# Changing a nanobody's interface with a cyclic nucleotide-binding domain protein

The target is a cyclic nucleotide-binding domain protein from Bacillota.

Target sequence: MKEIVEKDRLEYFFGEQQAHFRQRPPVIKLVEFEKGEILNDPLKPLDRFYILVRGSVSIYNLTEDGSIRYISKASSGTLLGDMEFSGAGNQSFYIEAAETVLCLAMPFRENLDILENDPVFLRFVLRQLAGKLSLSAVMTASAQTLEEKVLFFLGKIQTDHTISSVNQAFQALHCSRRQLQRVLKKLCDEGLIIKTGRGCYRLKE

Starting nanobody, numbered sequentially: QVQLQESGGGLVQAGGSLRLSCAASGSNISQNPAGWYRQAPGKQREFVAISLLSRIQYAGSVKGRFTISRDNAKNTVYLQMNSLEPEDTAVYYCNVFRAGEHYWGQGTQVTVSA

This is the structural model for those sequences.
């Protein structure tokens, strides 16, 4: 993680996110993560917020048997530190920069008094937590068909409403690659999703 | 764009020790999940150990005997294997998960004689 000290760049990116605040946070910085850097450690609570403003991250967890379980991709507008802020514990997912990522960083110590009393920011936090809850619910649902899981994944989990890699998606959906490819073809034939390239699909809407 | 090279395998008597190394090139892996897996003849590849930031996990069969560690200055992951048993005989593979992709080494043979 590296601080970007140019004030014009900080103000540009804060301007993109300012609708989430009634009042500017007293201490806000622009930081950069290189491709492959981890943004959080679930075993060490974050002491700050991050808001993603450029680039994308891969979200995954580590299972009890040491396997990596890829969950999703997220980009601009994603908030980190919301679990710690709300007292809900640490988030159980690892978040890794898939490319160069820029974040707004807001340390809790200097910002909590203002942010705790900002109803616009609190609504933003609620939306972020609700999104994470929806992701967790889909990942643990045992009664849904694979078709239902794919449509929920595209509609509610993926912020851009796409699958950009079948190889990553079948791991997130807890199925085989062949099962997922069969279902994706069926959903395309039914007109519910659109193939946008090799291994790439989006929700039709 | 990560290349992994395992080394340190060989023949050892039961009760002996070996240290495996996994040298990474192409990208810095200091913050990525890096681990060891093994495959005995006629068996499926199985988890041995993994390191990710503050988190370290071991398979139950090796816990207390094997230790995973890192030297981030050398971009290298280690597996210290103590109290080796014949059942530990396998090809040991290094794996790194980075930017949504799994990278594997070619493996190093470990043979434990009775």
């Amino acid at each position: 993680m590296k601080e970007i000290v140019e004030k014009d760049r900080l103000e540009y990116f804060f301007g993109e996110q300012q609708a989430h605040f009634r009042q500017r946070p007293p201490v806000i910085k622009l930081v950069e993560f290189e491709k492959g850097e981890i943004l959080n450690d679930p075993l060490k609570p974050l002491d700050r917020f991050y808001i993603l403003v450029r680039g994308s991250v891969s979200i995954y967890n580590l299972t009890e048997d040491g396997s990596i379980r890829y969950i999703s991709k997220a980009s601009s507008g994603t908030l980190l530190g919301d679990m710690e802020f709300s007292g809900a514990g640490n988030q159980s997912f690892y978040i890794e920069a898939a490319e160069t990522v820029l974040c707004l960083a807001m340390p809790f110590r200097e910002n909590l008094d203002i942010l705790e009393n900002d109803p616009v920011f609190l609504r933003f936090v609620l939306r972020q937590l609700a999104g994470k809850l929806s992701l967790s619910a889909v990942m643990t649902a045992s009664a849904q068909t694979l078709e239902e899981k794919v449509l929920f994944f595209l509609g509610k989990i993926q912020t851009d409403h796409t699958i950009s890699s079948v190889n990553q998606a079948f791991q997130a959906l807890h199925c085989s690659r062949r099962q997922l490819q069969r279902v994706l073809k069926k959903l395309c034939d039914e007109g519910l999703i659109i193939k946008t390239g090799r291994g790439c699909y989006r929700l039709k809407e | 764009q990560v290349q992994l090279q395992e080394s340190g395998g060989g023949l050892v008597q039961a009760g002996g020790s070996l240290r495996l190394s996994c040298a990474a090139s192409g990208s810095n892996i200091s913050q990525n999940p890096a681990g060891w897996y093994r495959q005995a003849p006629g068996k499926q590849r199985e988890f041995v150990a993994i390191s990710l930031l503050s988190r370290i996990q071991y398979a139950g069969s090796v816990k207390g005997r094997f230790t995973i560690s890192r030297d981030n200055a050398k971009n290298t992951v280690y597996l210290q294997m103590n109290s080796l048993e014949p059942e530990d005989t396998a090809v040991y593979y290094c794996n790194v998960f980075r930017a949504g992709e799994h990278y594997w080494g070619q493996g190093t043979q470990v043979t434990v004689s009775a």

All structures and binding outcomes here are predictions from modelled complexes, not measurements.

## The CDR2 loop

After S54→M in CDR2, the binder is predicted to hold the target far more loosely than the starting design does. The serine hydrogen-bonds to target D41 and K44 and rests against L43. Methionine has no hydroxyl to serve these charged partners, a likely cost, though this candidate cannot be placed reliably on the target.

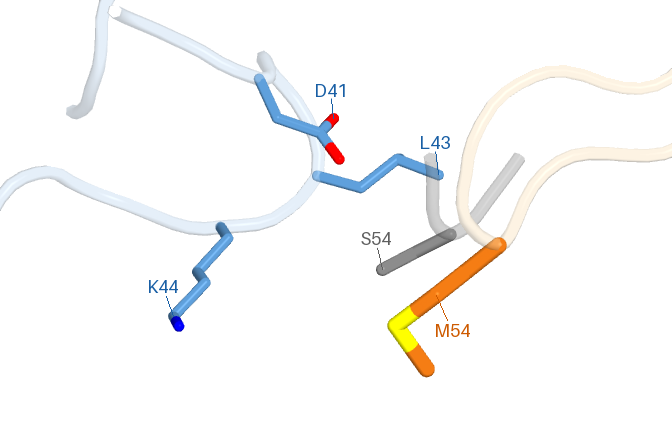
S54→M near target D41, L43 and K44, with the old side chain gray, the new one orange and target residues blue. These views use one predicted model apiece and draw its polar contacts as dashes; the discussion ignores those that don't recur across predictions.

In silico, the neighbouring change R55→M should lower affinity. The arginine lies against target L43 and L62 and hydrogen-bonds to the L62 backbone. Methionine keeps a long, flexible chain without the polar tip, but its modelled position is too uncertain to interpret. The starting design remains the current lead.

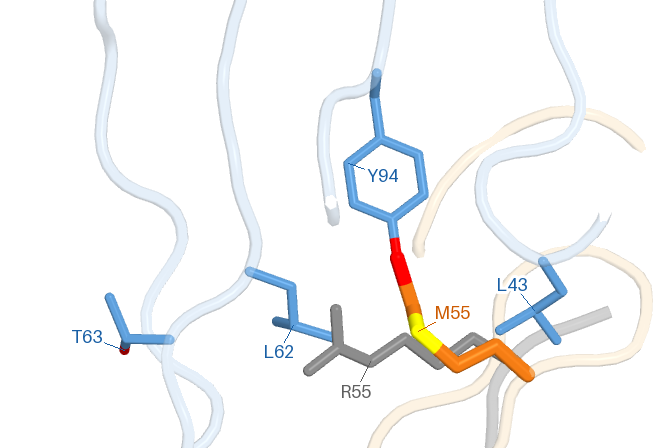
R55→M near target L43, L62, T63 and Y94.

## Beside the target's K35–I38 loop

R98→F in CDR3 is a probable large improvement and becomes the current lead. Arginine hydrogen-bonds to the backbone of target K35 and touches G36, whereas phenylalanine lies against both. A flat ring plausibly suits the exposed backbone at glycine and the hydrocarbon stem of lysine. Binder A99 also gains contact with target A98, while binder S54 loses its bonds to D41 and its contact with L43.

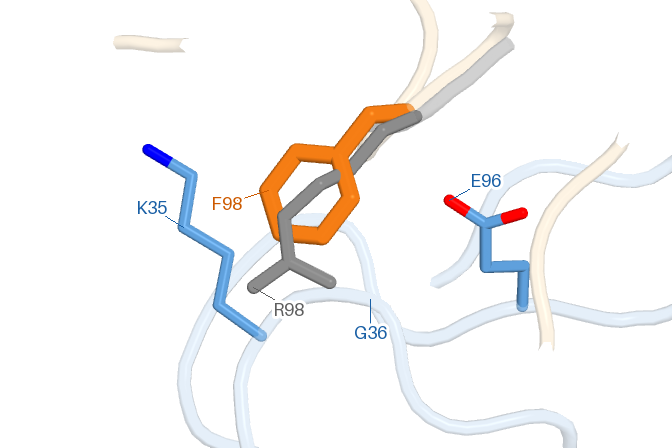
R98→F near target K35, G36 and E96.

The interface after Q31→R in CDR1 is predicted to be much less stable. Glutamine hydrogen-bonds to the backbone of target I38, which arginine only grazes, and binder L53 loses contact with target Y94. The longer, charged side chain may fit this site poorly.

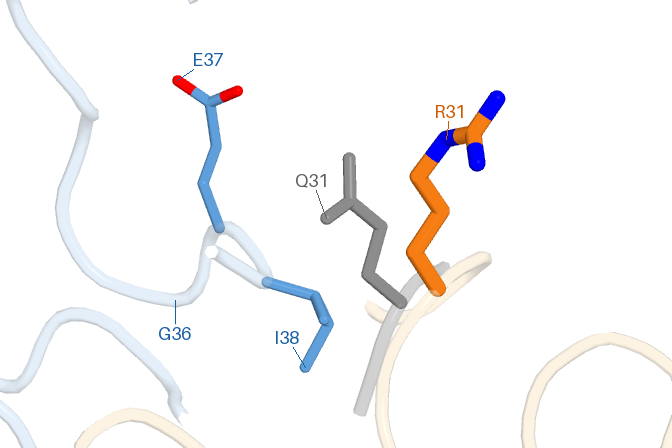
Q31→R near target G36, E37 and I38.

## Along the target's strands

Repeated on the lead carrying F98, R55→M probably binds far more loosely. Here the arginine's role is to lie against target L62. Methionine again yields no trustworthy arrangement, so the contacts cannot explain the penalty.

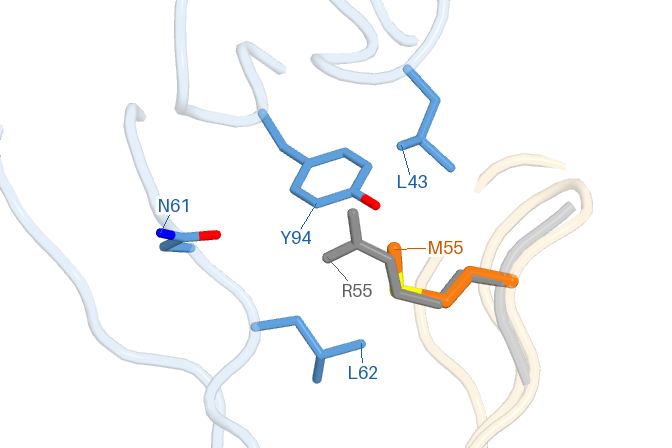
R55→M, with the variant laid onto the earlier design's pose, near target L43, N61, L62 and Y94.

G100→M in CDR3 probably makes a much worse binder. Glycine only brushes target S58 and E96, while methionine settles against S58 and Y70, and binder S54 regains a bond to D41. However, binder A99 loses contact with target A98, suggesting that the added bulk displaces the loop.

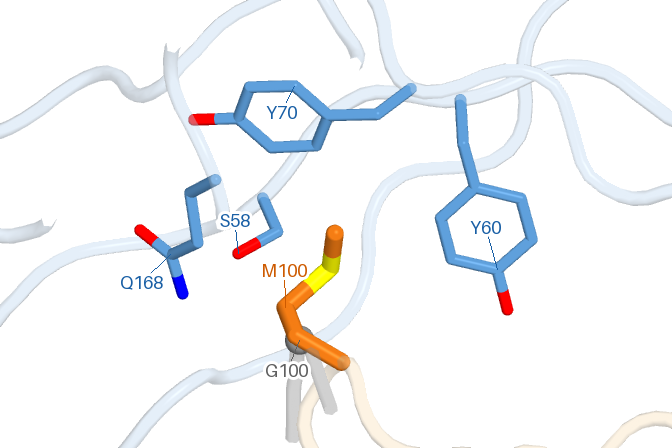
G100→M near target S58, Y60, Y70 and Q168.

After N32→T in CDR1, the binder is expected to hold on more loosely than the current lead. Asparagine hydrogen-bonds to the backbone of target G36 and to E96. Threonine touches G36 but makes neither bond, presumably because its hydroxyl lacks the amide's reach.

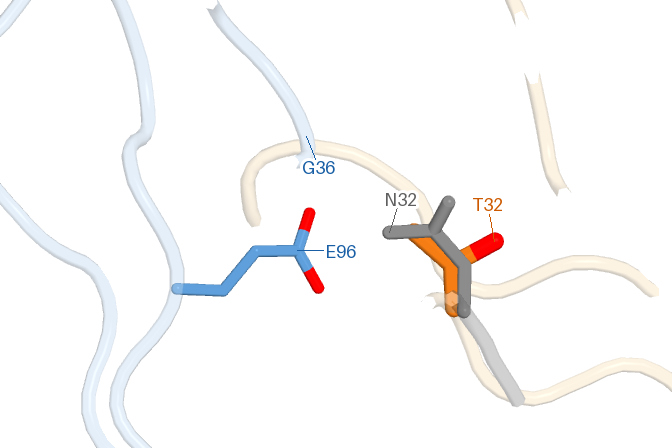
N32→T near target G36 and E96.

In silico, F97→V in CDR3 should lower affinity sharply. The phenylalanine ring rests on target Y60 and I68, an aromatic and aliphatic patch. Valine is hydrophobic too, but may be too short to cover it. The candidate's placement is uncertain, so this remains an inference.

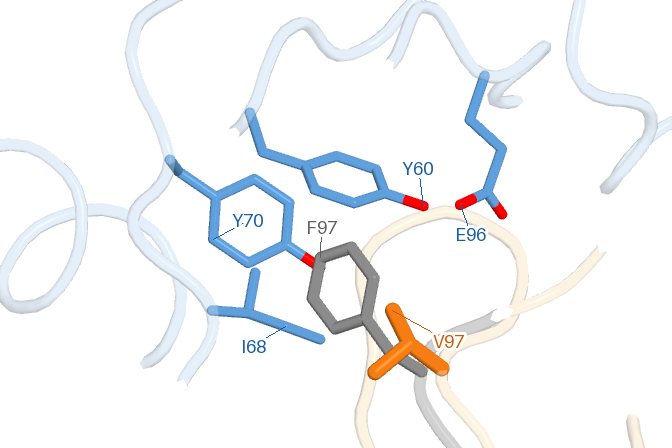
F97→V near target Y60, I68, Y70 and E96.

L52→I in CDR2 is a probable improvement and is carried forward with F98. Leucine contacts target L62 and Y94, whereas isoleucine contacts Y60 and Y94. The two side chains are isomers, so shape is the likely cause: branching nearer the backbone seems to fit the two tyrosines better.

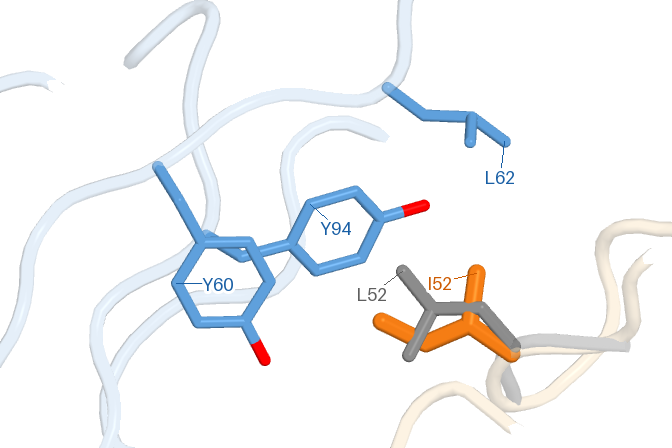
L52→I near target Y60, L62 and Y94.

## The CDR3 tip and the CDR1 edge

The interface after G100→S is plausibly as stable as before, and the lead keeps glycine. In this lead, the glycine backbone hydrogen-bonds to target Q168. Serine preserves that bond and adds one to target S58. An extra hydrogen bond may bring little when it merely replaces bonds to water.

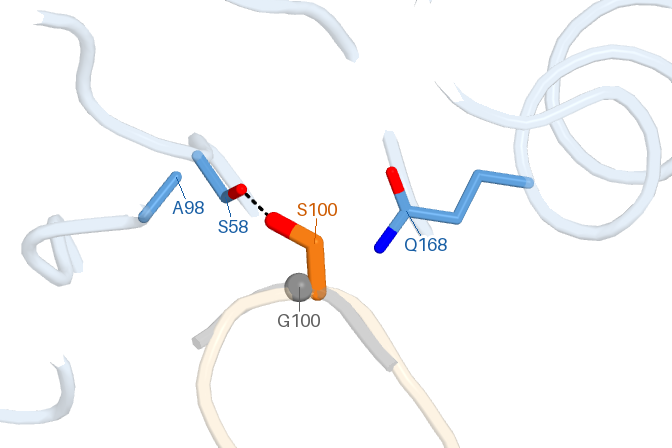
G100→S near target S58, A98 and Q168.

With F98→M, binding is probably far looser than in the current lead. The ring's contacts with target K35 and G36 disappear, methionine only skims E96, and binder G100 loses its bond to Q168. Since phenylalanine outperforms both arginine and methionine, its rigid, flat face seems to matter more than hydrophobicity alone.

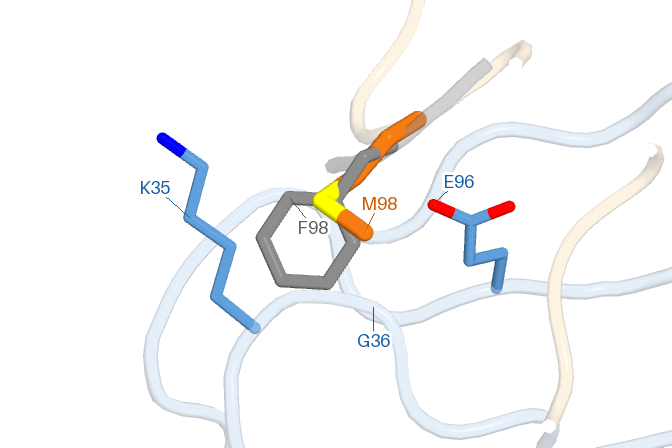
F98→M near target K35, G36 and E96.

A99→I probably gives a much worse binder. Like alanine, isoleucine touches target K35 and A98 and makes a backbone hydrogen bond to E96. Its neighbour, binder F98, loses contact with K35, however, so the larger side chain may be crowding the ring away.

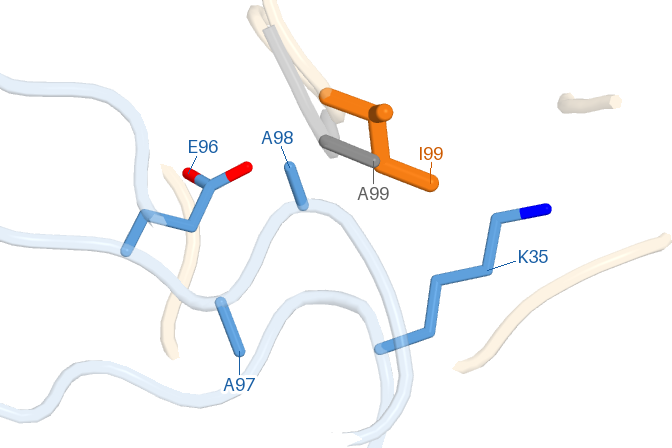
A99→I near target K35, E96, A97 and A98.

After G100→T, the binder is predicted to hold on about as tightly as the current lead, which stays unchanged. Threonine keeps the backbone bond to target Q168 and adds contact with target A98, while binder Q57 loses contact with L62. Position 100 appears to tolerate small polar residues without rewarding them.

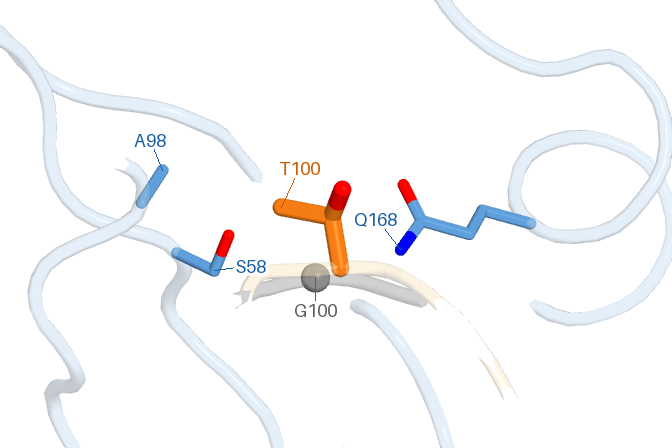
G100→T near target S58, A98 and Q168.

In silico, Q31→L should lower affinity greatly. Leucine cannot replace glutamine's side-chain hydrogen bond to the backbone of target I38 and makes only glancing contact there. Both this change and arginine lose that bond with little in return, which may explain their shared penalty.

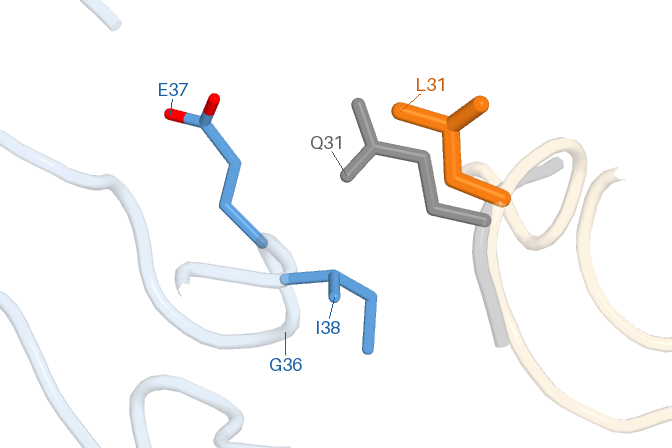
Q31→L near target G36, E37 and I38.

## Around the target's L62–I68 hairpin

P33→Y in CDR1 is a probable improvement and joins I52 and F98 in the current lead. Proline touches target Y60 and I68. Tyrosine spans L62, G66 and I68 and hydrogen-bonds to the G66 backbone, a combination suited to a ring with a polar tip. Binder I52 also gains contact with target I38.

These gains apparently outweigh three losses: binder Q31's bond to I38, N32's bond to E96 and I50's contact with L62. Neither of those hydrogen bonds, then, seems indispensable.

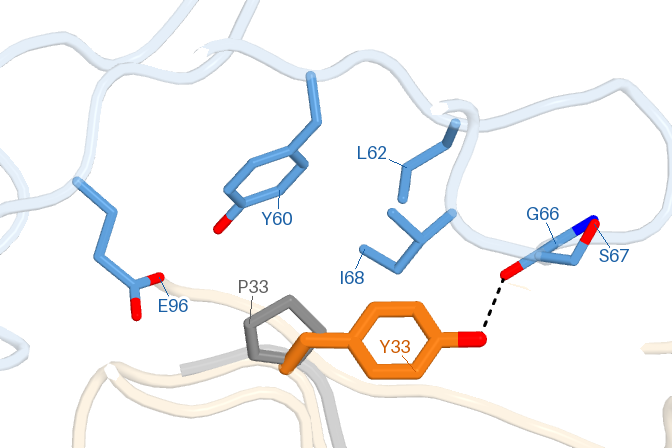
P33→Y near target Y60, L62, G66, S67, I68 and E96.

The interface after I50→Q in CDR2 is plausibly about as stable as before, so isoleucine stays. It now only brushes target L62 and G66. Glutamine rests against G66 as binder Y33 loses that contact, and binder N32 regains its bond to E96. The exchanges seem to cancel.

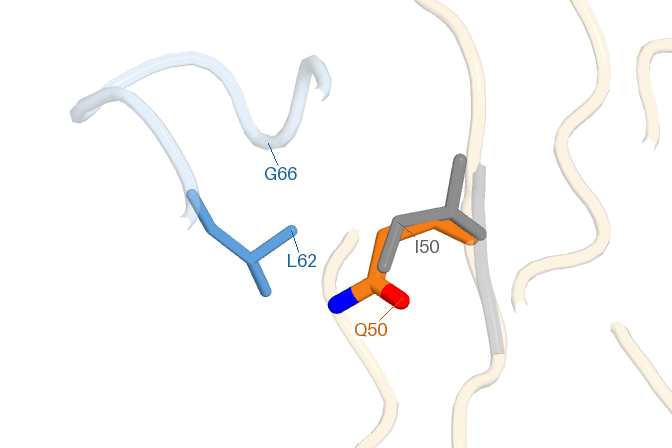
I50→Q, with the old binder laid onto the new pose, near target L62 and G66.

## Facing the target's Y94–A98 segment

With A99→M, binding is probably looser than in the current lead. Methionine keeps alanine's contacts with target K35 and A98 and its backbone bond to E96, and binder N32 recovers its own bond to E96. The contacts do not explain the decline, although the result with isoleucine also suggests limited room here.

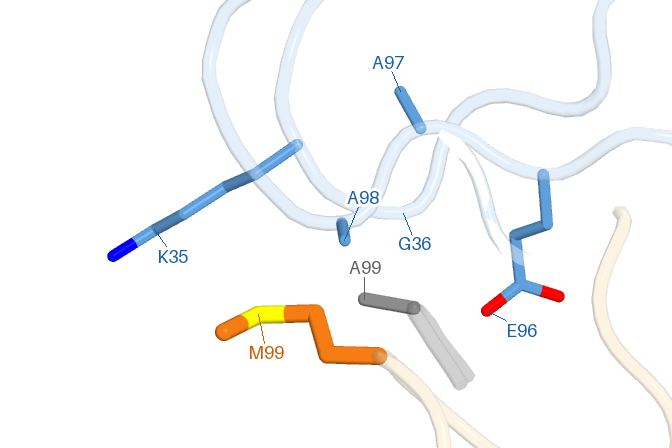
A99→M near target K35, G36, E96, A97 and A98.

R55→Y is probably a neutral change and is not carried forward. Tyrosine lies against target L62 just as arginine does, so a positive charge appears unnecessary in this lead. Both have a flat group with polar atoms, which methionine lacks, and that may be what the site prefers.

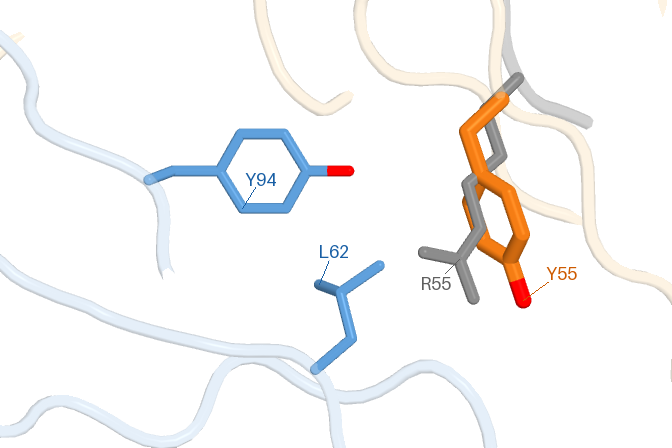
R55→Y near target L62 and Y94.

## The assembled interface

The best design overall combines P33→Y, L52→I and R98→F. It is predicted to bind far better than the starting nanobody, and its interface is modelled with confidence.

Final sequence: QVQLQESGGGLVQAGGSLRLSCAASGSNISQNYAGWYRQAPGKQREFVAISILSRIQYAGSVKGRFTISRDNAKNTVYLQMNSLEPEDTAVYYCNVFFAGEHYWGQGTQVTVSA

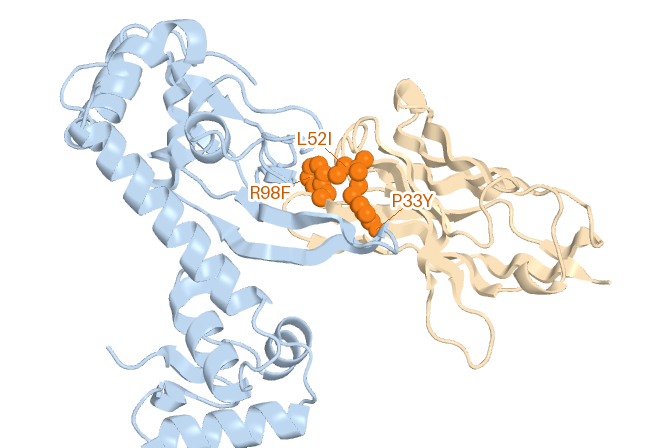
The final complex, with the target pale blue, the binder pale orange and the changed side chains as orange spheres.

## What this target wants from a binder

The predictions favor aromatic rings at three binder positions: Y33 across target L62, G66 and I68, F97 on target Y60 and I68, and F98 against target K35 and G36. At binder position 52 they favor isoleucine, which fits among target I38, Y60 and Y94. Binder F47, L53, Q57 and H102 add supporting contacts, but their preferences are untested.

Hydrogen bonds complement this packing, notably from binder N32 and Y33 to the backbones of target G36 and G66, and from the backbone of binder A99 to target E96. The predictions favor keeping N32 and a small alanine at 99. They also favor Q31 and S54 over the replacements tried, although neither is a prominent contact in the final model. Binder position 100 accepts glycine, serine or threonine, 55 accepts arginine or tyrosine, and 50 accepts isoleucine or glutamine.

The changes to avoid, by these predictions, are added bulk at binder 99, valine or methionine in place of the rings at 97 and 98 respectively, and methionine at 54, 55 or 100. This target appears to reward matching shape more than added hydrophobicity or extra contacts.